# Mutating a nanobody against thioredoxin

The starting design was a nanobody that laid the end of its CDR3 loop beside the active site of thioredoxin. All structures and binding outcomes here came from prediction, and none was measured.

Thioredoxin: MSSDKIVHLTDSSFDTDVLNAERPTLVDFWAEWCGPCKMIAPILDEIAEEYQDKLIITKLNIDENPGTAPKYGIRGIPTLLLFKNGEVAATKVGALSKGQLKEFLDANLS

Starting nanobody, numbered sequentially along the chain: QVQLAESGGGLVQPGGSLRLSCSASGGSSRIYDQGWYRQAPGKQRELVASIDTKNGAKTNYADSVKGRFTISRDNVEKRVYLEMNNLKPEDTAVYYCNADPELAFYWGQGTQVTVSS

Co-folded model of the target and the binder:
């Protein structure tokens, strides 16, 4: 169950909610059949609460929304794309611990 | 990152055969699970066949392909094959090779298989 601070994207809302966002925005590309995706879901819920003043956490289901992942060359999930000012600033592929995710975010949020 | 490349797709008549091939390169860890998934227009990806080499090369098949499709792996060349026999129109889909090294689920660009008269 995701936190109510996580934005659930669609292909049609991606421009508004990610590209035009005024704050850094993390996009989690995921699917229901993806075991590693389920491993990081609770971690993202925790980070969404802890980083709510610094970062917007979003999720895009690639089966329900097949148009966005190809634009960014996504060929593995989970993939986290960090957007700043409408541009990809950092990428992380694969499940990671909460500590690893915090390190990734802190290195790329300035 | 693991890089996967599928090949061997094409147009074939009902009852025909195709052999799909998948090469894998890159990555720093051993890959135990590989397989083939397919996605028809408007449907979610579904498992077709998988092979797990950790515990004696166990295979698994979707019910709709049992007896017609055979998955195999060449561990030296890091290639996975899908032998598809007695193809039917409902097998029409983009076929994706996948690798699952426990922390991520990877796939290639896909290869189109079309079964039509």
């Amino acid at each position: 169950m995701s936190s109510d601070k996580i934005v659930h994207l669609t292909d049609s809302s991606f421009d508004t909610d990610v590209l035009n966002a005024e704050r850094p925005t993390l996009v989690d590309f995921w699917a229901e059949w993806c075991g590693p995706c389920k491993m990081i879901a609770p971690i993202l819920d925790e980070i969404a609460e802890e980083y709510q003043d610094k970062l917007i956490i979003t999720k895009l289901n690639i089966d329900e929304n097949p148009g966005t992942a190809p634009k960014y060359g996504i060929r593995g999930i989970p993939t986290l794309l960090l957007f700043k000012n409408g541009e990809v600033a950092a990428t992380k592929v694969g499940a990671l611990s909460k500590g690893q995710l915090k390190e990734f975010l802190d290195a790329n949020l300035s | 990152q693991v890089q996967l490349a599928e090949s061997g797709g094409g147009l074939v008549q009902p009852g025909g055969s195709l052999r799909l091939s998948c090469s894998a390169s890159g990555g720093s860890s051993r890959i135990y699970d590989q397989g083939w998934y397919r996605q028809a227009p408007g449907k979610q990806r579904e498992l077709v066949a998988s092979i797990d080499t950790k515990n004696g090369a166990k295979t698994n098949y979707a019910d709709s392909v049992k007896g017609r499709f055979t998955i195999s792996r060449d561990n030296v060349e890091k290639r996975v094959y899908l032998e598809m026999n007695n193809l039917k129109p409902e097998d029409t889909a983009v076929y994706y090779c996948n690798a699952d090294p426990e922390l991520a689920f990877y796939w290639g660009q896909g290869t189109q298989v079309t079964v039509s008269s």

Binder residues Leu103, Phe105 and Trp107 made backbone-to-backbone hydrogen bonds with target Ala95, Ile77 and Arg75, respectively. Phe105 also rested against target Trp33, and Tyr106 against target Val93. In the framework, Trp107 covered target Ile62 and the Arg75–Ile77 loop, while Gln44 met target Asp63 and Gln109 met target Arg75.

Each variant mutated the nanobody's parent sequence, meaning the best design up to that point, and was compared with it.

## Tyrosine 106 to glycine

The tyrosine had leaned on target Val93. The mutation compromised predicted affinity, and no reliable binding pose emerged. Removing the side chain probably took away useful nonpolar cover for that valine and loosened the binder's backbone.

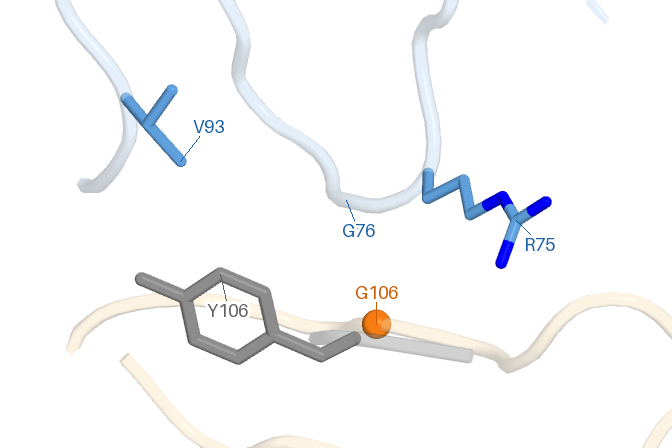
Tyrosine 106 (gray) to glycine (orange), with target Arg75, Gly76 and Val93 (blue). Throughout, dashed lines are the polar contacts of just the one model drawn; only those that persist from model to model count as bonds in the text.

## Aspartate 100 to threonine, leucine 103 to phenylalanine, alanine 104 to isoleucine

Asp100 had no consistent contact, Leu103 lay against target Ala95, and Ala104 grazed target Pro36, Ile77, Pro78, Val93 and Gly94. The changes hurt predicted binding. The placement became uncertain, perhaps because the added bulk crowded a closely fitted stretch.

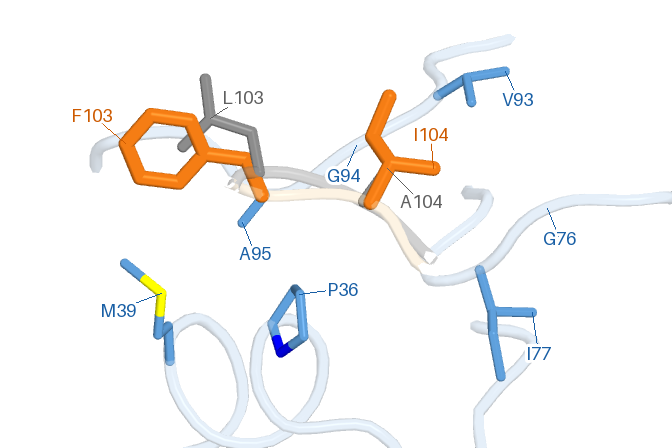
Leucine 103 to phenylalanine and alanine 104 to isoleucine, with target Pro36, Val93 and Ala95.

## Aspartate 100 to glycine, leucine 103 to isoleucine, tyrosine 106 to aspartate

Of these, only Leu103 and Tyr106 had steady partners, target Ala95 and Val93. Predicted affinity declined from the parent's. No dependable pose remained, though a carboxylate beside the target's valine was one plausible cost.

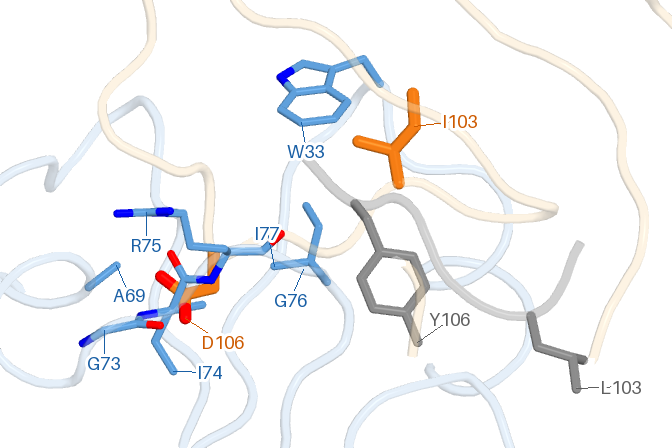
Leucine 103 to isoleucine and tyrosine 106 to aspartate, overlaid on the parent's pose, with target Trp33, Arg75 and Ile77.

## Aspartate 100 to arginine, tyrosine 106 to proline

Asp100 had no regular partner, whereas Tyr106 covered target Val93. In this variant the modelled hold was weaker, and the pose was unresolved. Proline may have distorted the backbone between the binder's hydrogen-bonded Phe105 and Trp107, although the arginine could also have contributed.

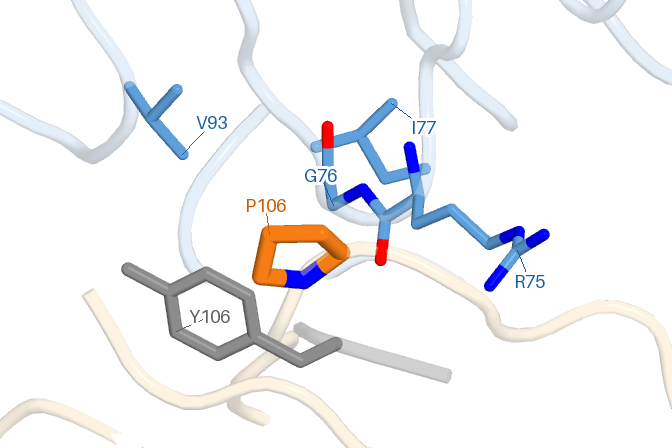
Tyrosine 106 to proline, overlaid on the parent's pose, with target Gly76 and Val93.

## Alanine 104 to methionine

The alanine sat lightly among target Pro36, Ile77, Pro78, Val93 and Gly94. This single mutation compromised predicted affinity and left no trustworthy pose. Alanine's light contacts apparently did not mean there was room for a long side chain.

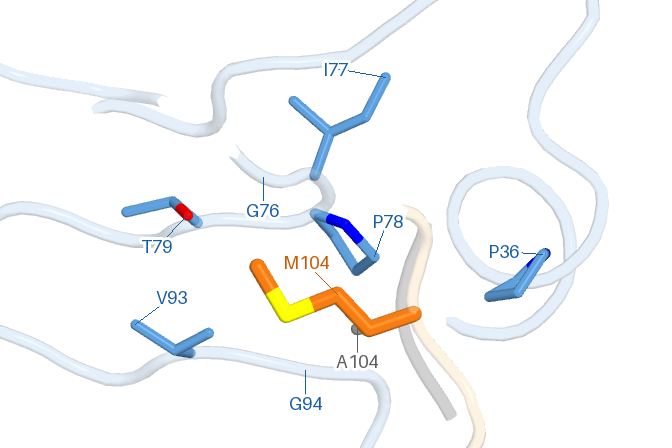
Alanine 104 to methionine, with target Pro36, Ile77, Pro78 and Val93.

## Leucine 103 to lysine, alanine 104 to proline, phenylalanine 105 to tyrosine, tyrosine 106 to arginine

This stretch had touched target Ala95, Ile77, Trp33 and Val93. Replacing it hurt predicted binding, and the nanobody could not be placed reliably. Two positive charges and a proline probably suited this largely nonpolar surface poorly.

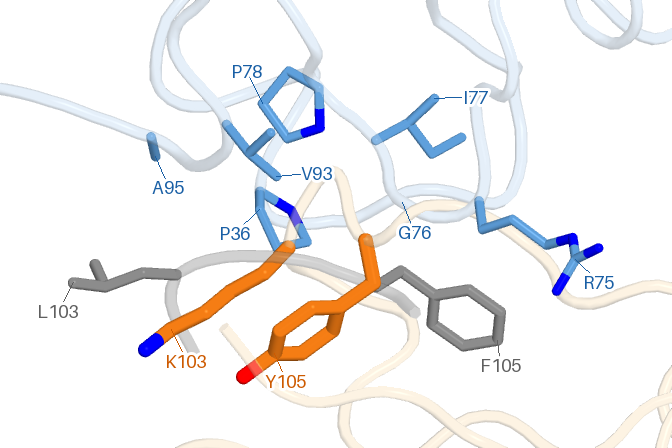
Phenylalanine 105 to tyrosine and leucine 103 to lysine, overlaid on the parent's pose, with target Pro36, Ile77 and Ala95.

## Leucine 103 to proline, alanine 104 to tryptophan

Leu103 had paired its backbone with target Ala95, and Ala104 had brushed the surface around target Pro78. Computed affinity fell below the parent's, with no convincing pose. Proline lacks an amide hydrogen and tryptophan is bulky, so either could have spoiled the close backbone approach.

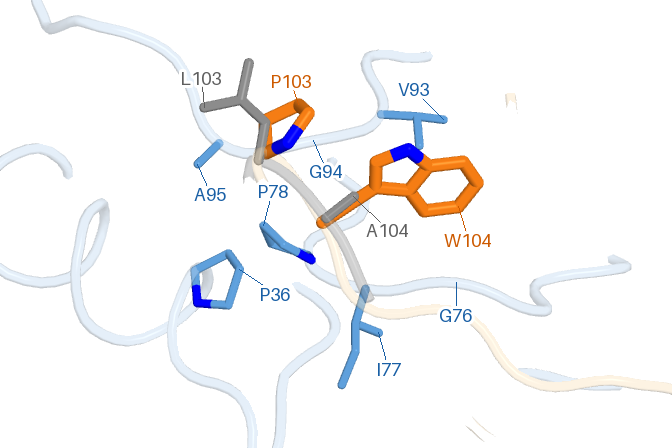
Alanine 104 to tryptophan and leucine 103 to proline, with target Pro36, Pro78 and Ala95.

## Phenylalanine 105 to histidine, tyrosine 106 to phenylalanine

The two rings had rested on target Trp33 and Val93, respectively. Here the predicted hold was stronger, and the variant became the parent sequence. His105 kept the contact with target Trp33 and the backbone bond to Ile77, while Phe106 reached target Gly76 as well as Val93. Losing the hydroxyl may have let that ring settle closer, but neither mutation was tried alone.

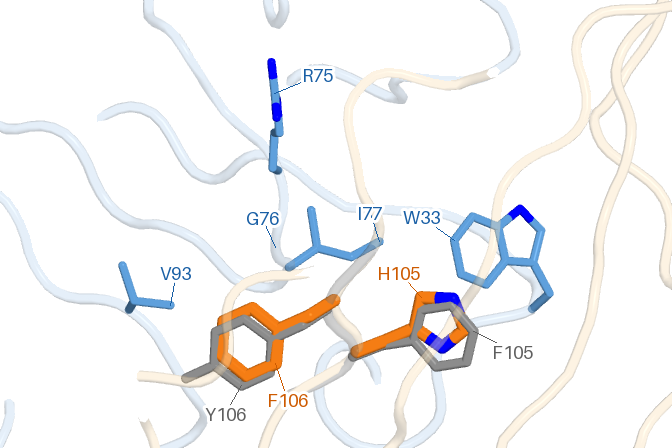
Phenylalanine 105 to histidine and tyrosine 106 to phenylalanine, with target Trp33, Gly76 and Val93.

## Phenylalanine 106 to leucine

Phe106 had spanned target Gly76 and Val93. The mutation left predicted affinity about the same, and the parent was kept. Leucine only skimmed target Arg75, Gly76 and Val93, while binder Trp107 traded target Ile62 for Ile74. A sizeable nonpolar side chain seemed sufficient here, even without a ring.

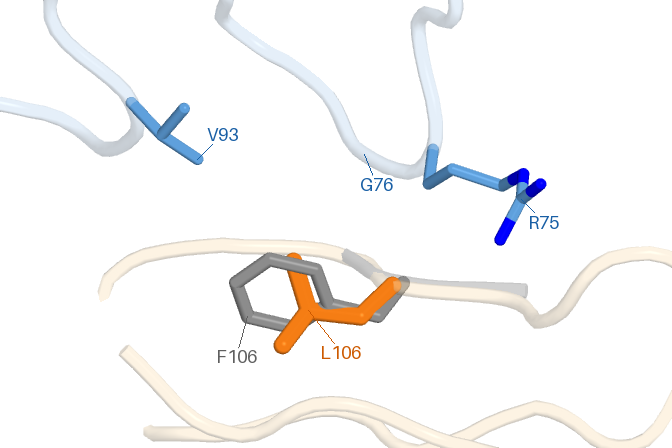
Phenylalanine 106 to leucine, with target Arg75, Gly76 and Val93.

## Leucine 103 to isoleucine, alanine 104 to valine, histidine 105 to arginine, phenylalanine 106 to leucine

These residues had bonded to target Ala95 and Ile77 and covered target Trp33 and Val93. The changes hurt predicted binding and left the pose in doubt. Since leucine alone had been tolerated at 106, the other mutations were likelier causes.

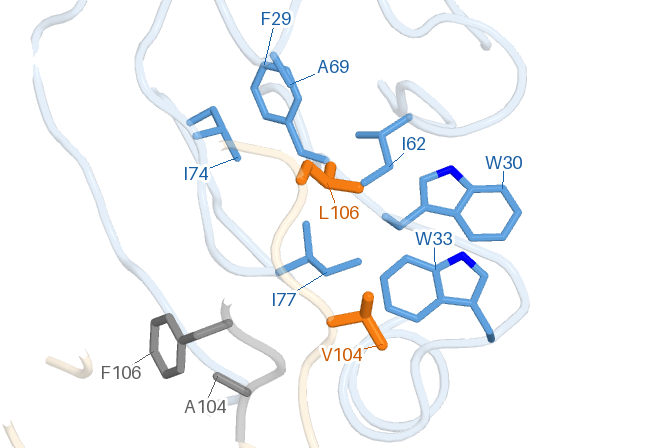
Phenylalanine 106 to leucine and alanine 104 to valine, overlaid on the parent's pose, with target Trp33, Ile62 and Ile77.

## Serine 28 to threonine, arginine 30 to glycine, threonine 53 to isoleucine, proline 101 to lysine

None of these residues, spread over all three CDRs, had touched the target consistently. Predicted affinity improved on the parent's, and all four mutations were carried forward. The only new contact was a faint one between Lys101 and target Pro36, too little to explain the gain.

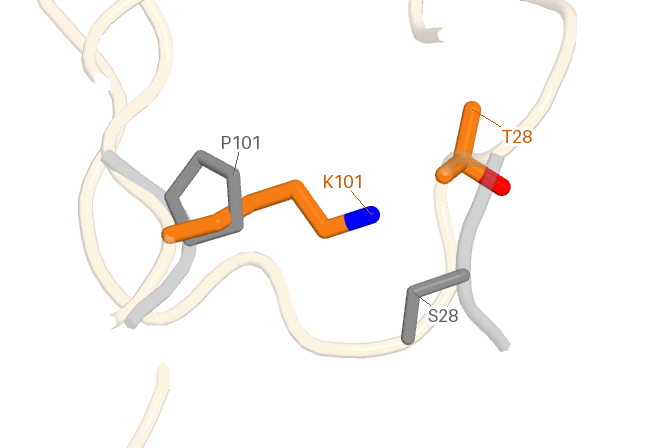
Proline 101 to lysine and serine 28 to threonine, with no target residue near enough to draw.

## Leucine 103 to glutamate

Leu103 had both packed against target Ala95 and bonded to its backbone. With glutamate the modelled hold was stronger, giving a new parent sequence. Glu103 kept the hydrogen bond and shifted its packing to target Gly94. That suggested the backbone pairing did not need leucine, though the source of the gain was unclear.

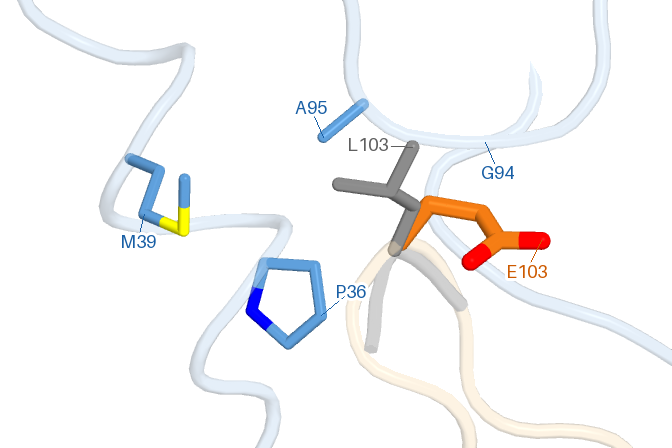
Leucine 103 to glutamate, with target Met39, Gly94 and Ala95.

## Aspartate 33 to lysine, alanine 57 to glycine, glutamate 103 to leucine

Binder Asp33 in CDR1 and Ala57 in CDR2 had no lasting contacts, while Glu103 engaged target Gly94 and Ala95. The mutations compromised predicted affinity and were dropped.

Leu103 packed against target Ala95 again, framework Tyr37 reached target Trp33, and Arg45 gained a backbone hydrogen bond to target Asp63. However, His105 lost target Cys34 and Pro36, and binder Gln1 lost target Val93. Undoing the favorable glutamate may have accounted for part of the decline.

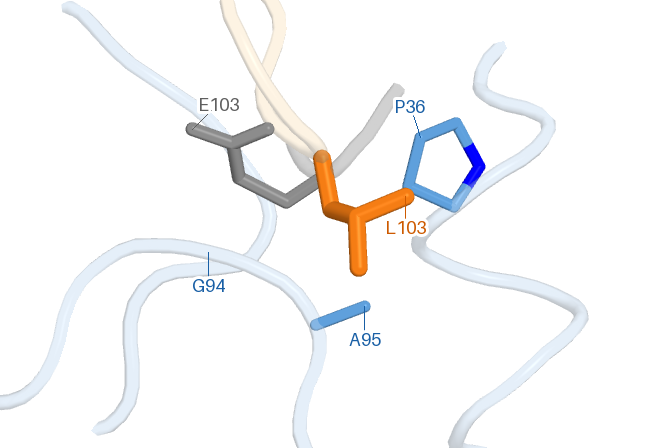
Glutamate 103 to leucine, with target Pro36, Gly94 and Ala95.

## Serine 29 to aspartate, aspartate 100 to glutamate, glutamate 103 to leucine

Ser29 in CDR1 and Asp100 in CDR3 lacked steady partners, and Glu103 lay along target Gly94 and Ala95. Computed affinity rose above the parent's, so this variant replaced it.

Leu103, Tyr37 and Arg45 made the same gains as in the preceding variant, and Gln1 again lost target Val93. This time Gln44 also met target Asp63, and His105 kept target Cys34 and Pro36. That fuller interface may explain the difference, although neither new acidic residue touched the target steadily.

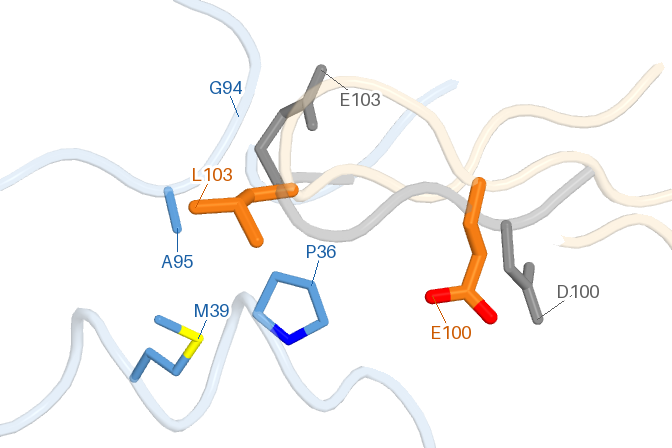
Glutamate 103 to leucine and aspartate 100 to glutamate, with target Pro36, Gly94 and Ala95.

## Asparagine 98 to methionine, alanine 104 to glutamine, histidine 105 to methionine, phenylalanine 106 to threonine

Asn98 had grazed target Trp33, and Ala104 the surface around target Ile77. His105 covered target Trp33, Cys34 and Pro36, and Phe106 covered target Gly76 and Val93. The variant's predicted hold was far weaker.

Met105 preserved the histidine's contacts, Met98 packed against target Trp33, Gln104 pressed on target Gly76, Ile77, Val93 and Gly94, and Leu103 reached target Met39. Thr106, however, lost target Val93. That loss or crowding at 104 may have outweighed the added contacts.

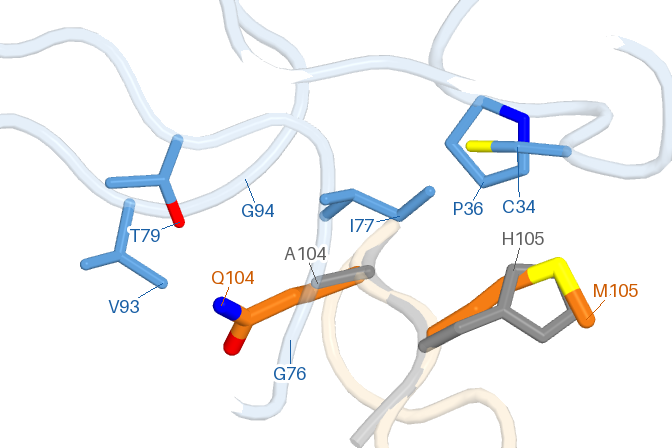
Histidine 105 to methionine and alanine 104 to glutamine, with target Cys34, Pro36, Ile77 and Val93.

## Phenylalanine 106 to glutamate

The ring had lain across target Gly76 and Val93. The mutation severely compromised predicted affinity. Glutamate left Val93 and merely brushed target Arg75 and Gly76. The nearby arginine's charge apparently could not repay the loss of nonpolar packing.

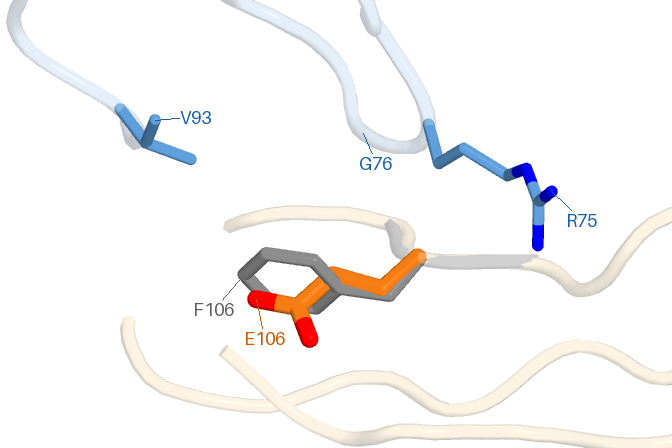
Phenylalanine 106 to glutamate, with target Arg75, Gly76 and Val93.

## Asparagine 98 to tryptophan, alanine 104 to leucine, phenylalanine 106 to leucine

Asn98 and Ala104 had lightly touched target Trp33 and the Ile77 region, while Phe106 sat on target Gly76 and Val93. The changes hurt predicted binding badly.

Trp98 found no steady partner, and Leu106 made only glancing contacts. Leu104 pressed on target Gly76, Ile77, Val93 and Gly94, and Leu103 gained target Met39, but His105 lost target Cys34 and Pro36 and Arg45 lost target Asp63. Bulk at 104 may have levered the binder out of position.

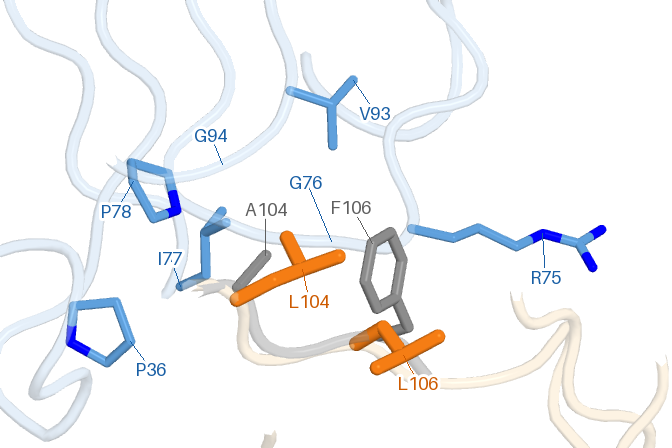
Alanine 104 to leucine and phenylalanine 106 to leucine, with target Gly76, Ile77 and Val93.

## Asparagine 98 to tyrosine, glutamate 102 to aspartate, leucine 103 to alanine, alanine 104 to valine

Leu103 had held target Ala95, while Asn98, Glu102 and Ala104 made faint contacts, including target Trp33 and Gly94. Predicted affinity fell far below the parent's.

Ala103 kept the leucine's contacts and Val104 packed against target Gly76, Val93 and Gly94, but Tyr98 and Asp102 had no stable partners. Gln44 and Arg45 lost target Asp63, and His105 lost target Cys34. Even valine may have been too large, though it was never tested alone.

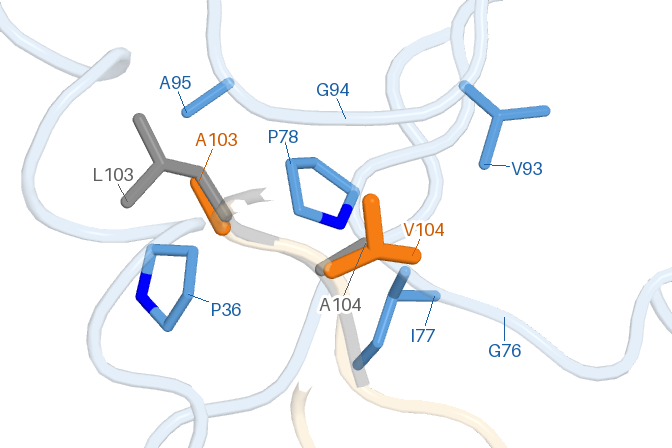
Leucine 103 to alanine and alanine 104 to valine, with target Val93, Gly94 and Ala95.

## Glutamate 102 to arginine, histidine 105 to aspartate, phenylalanine 106 to arginine

Glu102 had skimmed target Gly94 and Ala95, and the two rings had covered the patches around target Trp33 and Val93. The modelled hold was far weaker, with no credible pose. Exchanging both rings for charged groups probably removed central packing.

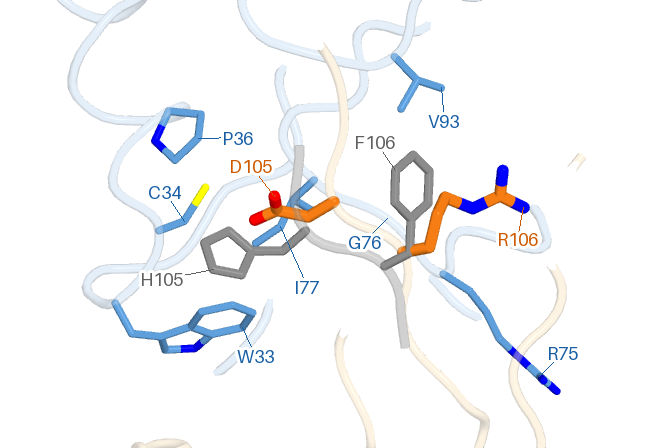
Histidine 105 to aspartate and phenylalanine 106 to arginine, overlaid on the parent's pose, with target Trp33, Pro36 and Val93.

## The final design and what thioredoxin favors

The best design was the variant that introduced Asp29 and Glu100 and restored Leu103. It also inherited Thr28, Gly30, Ile53, Lys101, His105 and Phe106. Its predicted binding was far better than the starting design's, and its interface was modelled with confidence.

Final nanobody: QVQLAESGGGLVQPGGSLRLSCSASGGTDGIYDQGWYRQAPGKQRELVASIDIKNGAKTNYADSVKGRFTISRDNVEKRVYLEMNNLKPEDTAVYYCNAEKELAHFWGQGTQVTVSS

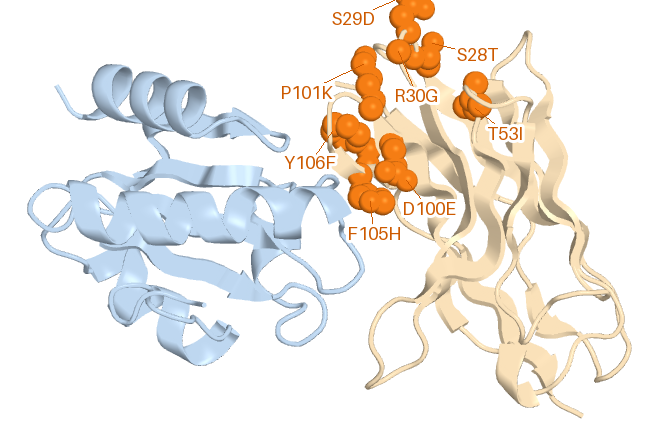
The final complex, with thioredoxin pale blue, the nanobody pale orange and side chains that differ from the start as orange spheres.

The predictions favor a binder whose backbone at 103, 105 and 107 pairs with target Ala95, Ile77 and Arg75. Along that stretch they accept leucine or glutamate at 103 and prefer a small alanine at 104. They favor a ring such as histidine at 105, against target Trp33, Cys34 and Pro36, and a substantial nonpolar side chain at 106, over target Gly76 and Val93. The framework completes the site, with Trp107 spanning target Trp33, Ile62 and the Arg75 loop, and Tyr37, Gln44 and Arg45 engaging the target's Trp33 and Asp63 region.

The predictions argue against glycine or charge at 106, and against enlarging 104, since every variant that did so fared worse even when it added contacts. Proline within the paired stretch also looks unfavorable, although it was only tried alongside other mutations.